# Mutations in a nanobody against ribosomal protein bS20

Target, small ribosomal subunit protein bS20 from Acaryochloris marina: MANIKSAKKRILIAERNRLQNKAYKSAIKTFTKRFQAAVDDYKSNPSDDQLAAIQNEMSVTYSKIDKAVKVGVFHRNTGARKKAGLARILKAAT

Starting nanobody (VHH): QVQLVESGGGLVQAGGSLRLSCAASGSLSSDAIIGWYRQAPGKQRELVAAILLRGPAVYADSVKGRFTLSRDNAKNTVYLQMNSLKPEDTAVYYCNVMDEPEYWGQGTQVTVSS

Predicted structure:
Amino acid sequence: MANIKSAKKRILIAERNRLQNKAYKSAIKTFTKRFQAAVDDYKSNPSDDQLAAIQNEMSVTYSKIDKAVKVGVFHRNTGARKKAGLARILKAAT
Amino acid sequence: QVQLVESGGGLVQAGGSLRLSCAASGSLSSDAIIGWYRQAPGKQRELVAAILLRGPAVYADSVKGRFTLSRDNAKNTVYLQMNSLKPEDTAVYYCNVMDEPEYWGQGTQVTVSS
């Protein structure tokens, strides 16, 4: 009987974790798209203002990835891989 | 520091609607992830919806289609529109900044009578 109550609690905790994971993953997807759009704008019309915008979007996206790793949404290796992907996109465009 | 103030709670009949507001005082990043949590008596606090900068909102299955998040960046405010309310929606509703540093409001009571 105690195991049934514990199993119900684990199901509720998993459901809450699933939504929190979805919130962070959705945020990272959105900011990655903003970063890519900023890079595309720079490639079409280079300027110091556009380069600063790219760097700002990259910094914000890195922060969201780091928070997601801290709260357990991603393993640290997954976080590192996502950040390396952003860095490759920037390097290829500049 | 940031202070979050919830408002718009109250007593409403089942099937009714309420709009909650979360107003931030101080420097709130336009890139912040804002979550709405609720806690019913004797229950653990649960995330029901979260919103990103002009991005898509995410919703718990229990509120999807009934609750809608929106954000007014000029007023530094996030809104939770709650339609087709049910007695099981009765809870204290909290807004929260899900980033670092994390901030919580004091909560607003929503009571749905049958």

Residues are numbered sequentially along each chain. The target site is helical and rich in positive charge, with R16, R34, K64 and K67 among nonpolar or aromatic residues such as L19, Y24, A27, F31 and V71. The starting binder meets it with all three binding loops (CDR1 to CDR3) and with framework residues, including Q44 and L47. All structures and outcomes here are computed predictions, untested by experiment.

1. M98F with E100S, both in CDR3, comes out behind the starting design in the prediction. Binder M98 lies against target Y24 and shares a backbone hydrogen bond with it, while binder E100 forms a salt bridge with target K67. Serine cannot keep that charge pair, but the variant has no reliable placement from which to read a cause. The start remains the working design.

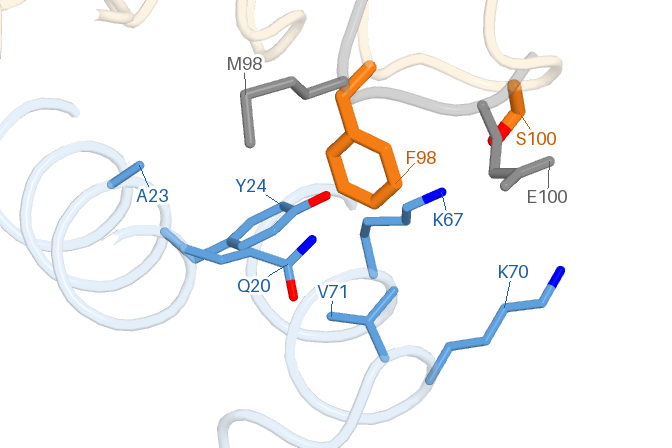
M98F and E100S overlaid on the earlier pose near target Y24 and K67, with old side chains gray, new ones orange and target residues blue. Only one of the repeated predictions is pictured each time, with dashes for its possible hydrogen bonds; some don't hold up in repeat predictions, and the text doesn't count them.

2. L52A with E100P comes out far ahead and becomes the working design. In CDR2, alanine only grazes target A27, where leucine rested. In CDR3, proline exchanges the salt bridge to target K67 for packing against target K70 and V71. The binder shifts, and its D31, I33 and M98 respectively lose packing with target V60, packing with A27 and the backbone bond to Y24. A smaller side chain and a stiffer loop may allow a better overall fit, though neither mutation is tested alone.

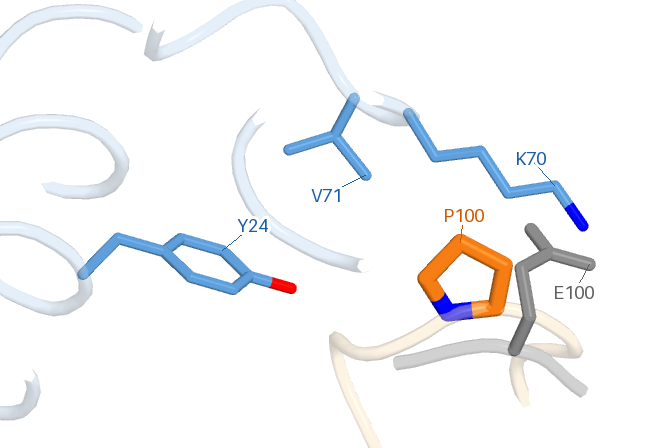
E100P near target Y24, K70 and V71, with the old binder overlaid on the new pose.

3. A32G with G55Y is predicted to be very harmful and is dropped. Binder A32 lightly contacts target K64, and binder G55 sits at the edge of target T30 and F31. The variant cannot be placed with confidence. Tyrosine may be too bulky here, and the new glycine may loosen CDR1.

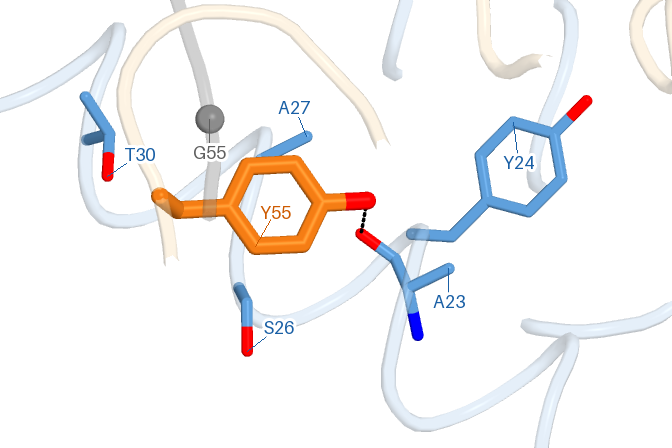
G55Y with target Y24, S26, A27 and T30.

4. G55Q with M98S falls far behind in the prediction, leaving the working design unchanged. Binder M98, which now rests against target Q20, is shortened, while binder position 55 again gains a side chain. No dependable pose emerges, so lost packing and lost glycine flexibility are only possible explanations.

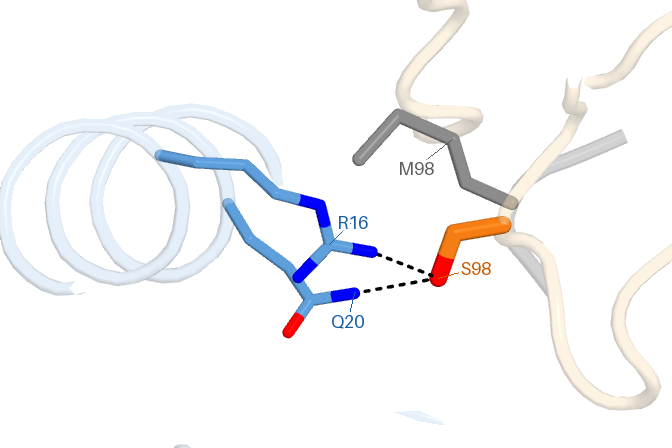
M98S with target R16 and Q20.

5. D31S with D99H also comes out far behind and is discarded. Both binder aspartates form salt bridges with target K64. D31 additionally pairs with target K67 and hydrogen-bonds to S63, while D99 hydrogen-bonds to target Y24. Removing both negative charges from this lysine patch plausibly explains why the variant has no reliable pose.

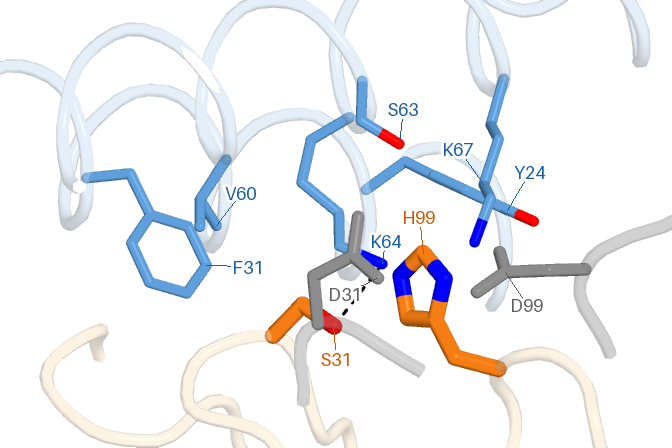
D31S and D99H with target Y24, S63, K64 and K67.

6. For A52S, P56R and D99M together, the prediction is much worse, and none is kept. Binder P56 lies against target S26, and A52 grazes target A27. Arginine brings positive charge toward an already basic surface, while methionine cannot replace the salt bridge from binder D99 to target K64. Either could contribute, but the variant's placement is too uncertain to tell.

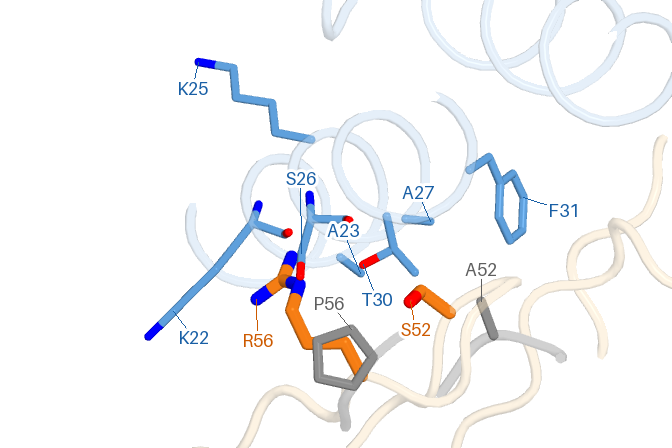
P56R and A52S overlaid on the earlier pose near target S26, A27 and T30.

7. D31T, A52V and M98I come out about level with the working design, which is retained. The binder nevertheless moves. Its T31 leaves the lysine patch to hydrogen-bond with target R16, V52 meets target Q20, and I98 lies against target L12 and E15. Binder R54 gains a backbone bond to target K67, and P100 reaches target I13. These new contacts may roughly offset those given up.

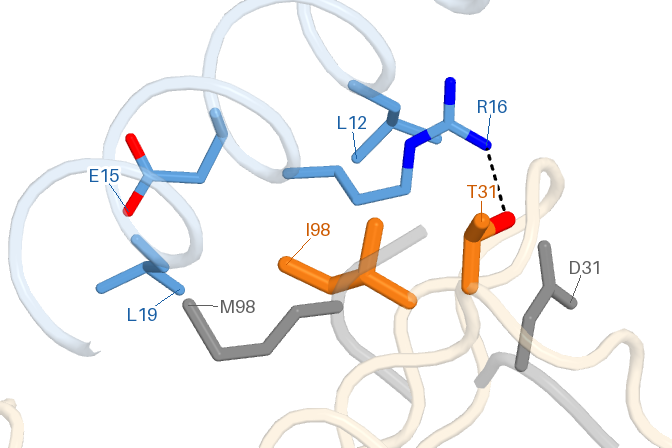
M98I and D31T near target L12, E15 and R16, with the old binder overlaid on the new pose.

8. S30M with G55H is predicted to do considerable harm and is not adopted. Binder S30 has only marginal contact with target V60, as G55 does with target T30 and F31. Such slight contacts do not explain the loss of a dependable pose, although CDR2 may need the small size or backbone freedom of glycine.

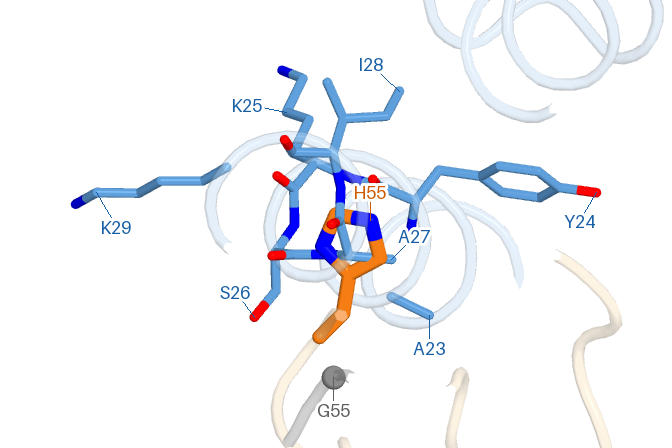
G55H overlaid on the earlier pose near target Y24, S26 and A27.

9. A32E, M98F and D99M finish far behind the working design in the prediction. Glutamate adds an acid to the binder near target K64, but methionine removes the one that already pairs with that lysine and bonds to target Y24. Phenylalanine also puts a rigid ring where binder M98 meets target Q20. The variant has no trustworthy pose, suggesting that the added acid cannot compensate in this combination.

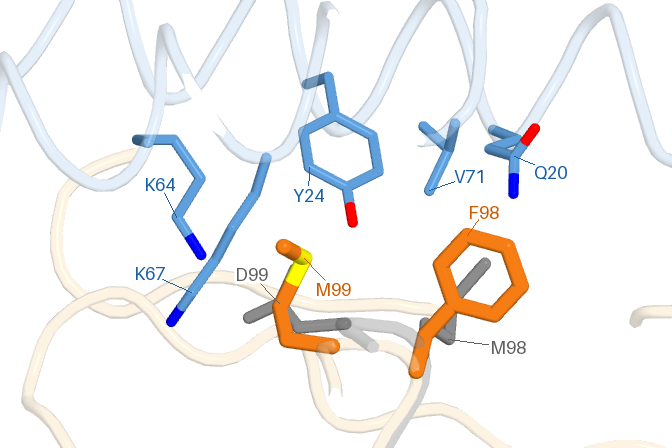
D99M and M98F overlaid on the earlier pose near target Q20, Y24, K64 and K67.

10. R54W, Y59M and D99E are together predicted to be very harmful and are set aside. Binder R54 lies near the like charge of target R34, yet makes a backbone bond with it, rests on target F31 and forms a salt bridge with target E57. Tryptophan cannot keep that bridge. D99E preserves charge but adds length, which may disturb its bonding geometry, while binder Y59 only skims target R18 and L19. The new contacts cannot be assigned reliably.

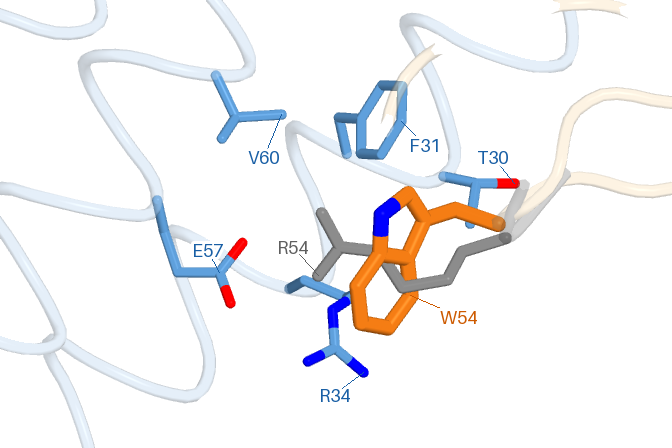
R54W with target F31, R34 and E57.

11. D31T, A52M and Y59L come out behind, so the working design stands. Much as in variant 7, the binder shifts, its T31 moves to target R16, and its P100 reaches target I13. Binder M52 lies against target Q20 and Y24, and L59 has no consistent contact. Both variants combine T31 with a larger residue at 52, which may encourage this alternative placement.

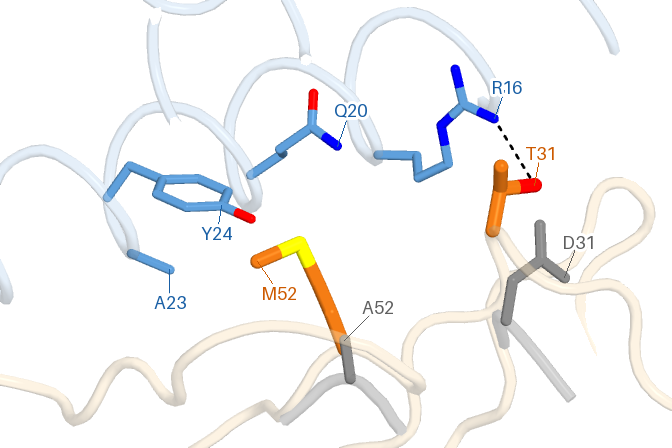
D31T and A52M near target R16, Q20 and Y24, with the old binder overlaid on the new pose.

12. S29E, D31T and Y59I are predicted to be helpful, and all three enter the working design. Where binder S29 only brushed target K67, E29 forms a salt bridge with it and hydrogen-bonds to target S63. Binder T31 loses the aspartate's salt bridges but keeps the backbone bond to target K64 and fits against F31 and V60. Binder I59 stays peripheral. The glutamate appears to take over part of the polar role of D31, perhaps helping CDR1 stay at the lysine patch.

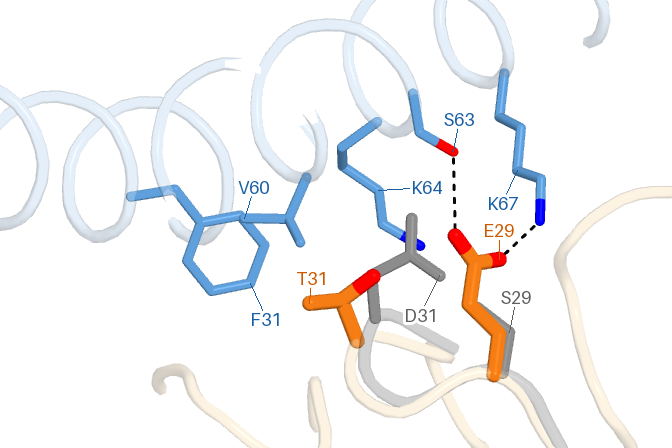
D31T and S29E with target F31, V60, S63, K64 and K67.

13. E29D, I33D and P100L come out far behind this new working design and are dropped. The shorter acid at binder position 29 may not reach target S63 and K67. I33D puts a charge where isoleucine nestles against target A23, Y24 and K64, and P100L removes the ring that meets target K70 and V71. With no reliable pose, these explanations cannot be separated.

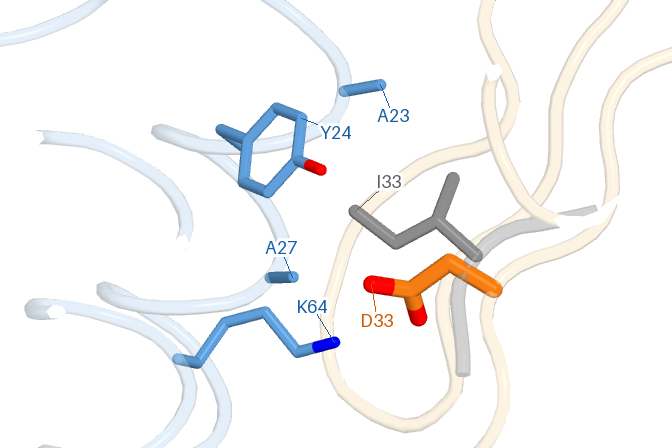
I33D overlaid on the earlier pose near target A23, Y24, A27 and K64.

14. With A32S and I33F, the prediction again worsens greatly, and neither is kept. Serine adds a hydroxyl near target K64, while phenylalanine keeps binder position 33 nonpolar but enlarges it. The variant cannot be confidently positioned. The space beside target A23 and Y24 may require the shape of isoleucine as well as its hydrophobicity.

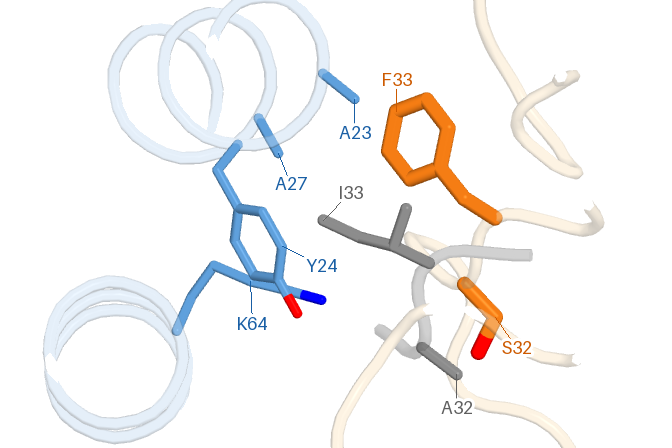
I33F and A32S with target A23, Y24, A27 and K64.

15. T31D, M98L and E102Q come out ahead and are carried forward. Restored binder D31 regains salt bridges to target K64 and K67 and a hydrogen bond to S63, now alongside binder E29. Binder L98 packs against target Y24 and makes a backbone bond with it, whereas methionine met target Q20. Binder position 102 has no stable contact before or after. Elsewhere, packing is gained at target Q20, A27 and T30 and lost at L12, R16 and K70. Fuller pairing of the lysines and the renewed Y24 contact may share the credit.

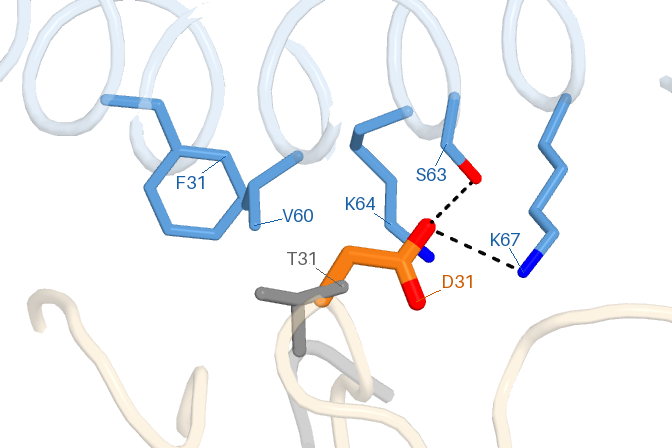
T31D with target F31, S63, K64 and K67.

16. G55L with D99N is predicted to be very harmful and is rejected. The binder adopts a different pose, with its L55 against target A23 and Y24. Binder N99 merely brushes target R16, whereas aspartate engaged target Y24, K64 and K67. Asparagine is similar in size but neutral, which points to a role for charge, although the leucine could also drive the rearrangement.

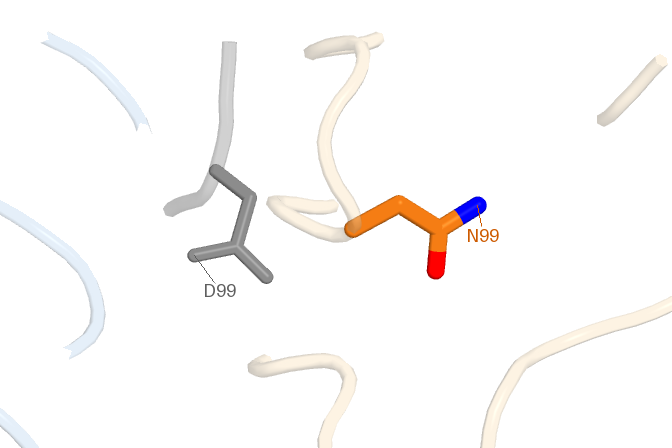
D99N, with the old binder overlaid on the new pose and no target residue near enough to draw.

Variant 15 is the best design overall, far ahead of the start in the prediction and with a confidently modelled interface. It carries S29E, L52A, Y59I, M98L, E100P and E102Q.

Final sequence: QVQLVESGGGLVQAGGSLRLSCAASGSLESDAIIGWYRQAPGKQRELVAAIALRGPAVIADSVKGRFTLSRDNAKNTVYLQMNSLKPEDTAVYYCNVLDPPQYWGQGTQVTVSS

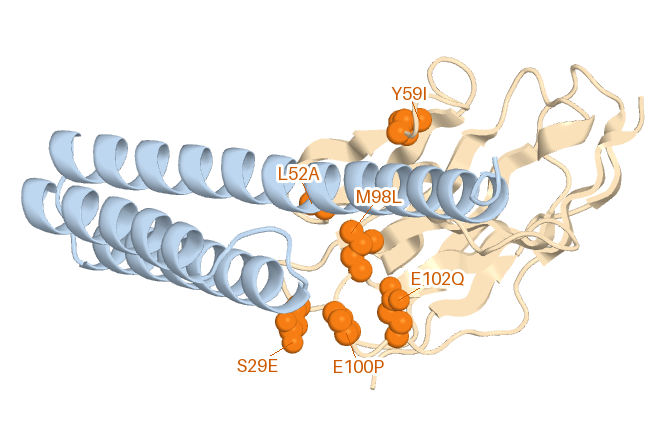
The final complex, with the target pale blue, the binder pale orange and side chains that differ from the start as orange spheres.

The predictions favor a binder that meets target K64 and K67 with acids, here E29, D31 and D99. Threonine is accommodated at 31 without a pose shift in the variant that also supplies E29. Every variant replacing D99, even with glutamate, falls far behind. Around these charges, the predictions favor moderately sized nonpolar side chains: binder I33 and L98 against target Y24, P56 against target S26 and T30, P100 against target V71, and L47 and V58 against target L19. Binder R54 and D61 add salt bridges to target E57 and R18, respectively.

The favored designs also keep binder positions 32, 52 and 55 small, as alanine, alanine and glycine. Changes to avoid are any side chain at 55, an acid or aromatic ring at 33, phenylalanine or serine at 98, and stripping the acids that face the lysines. Because every variant combines mutations, these preferences for individual positions remain inferences.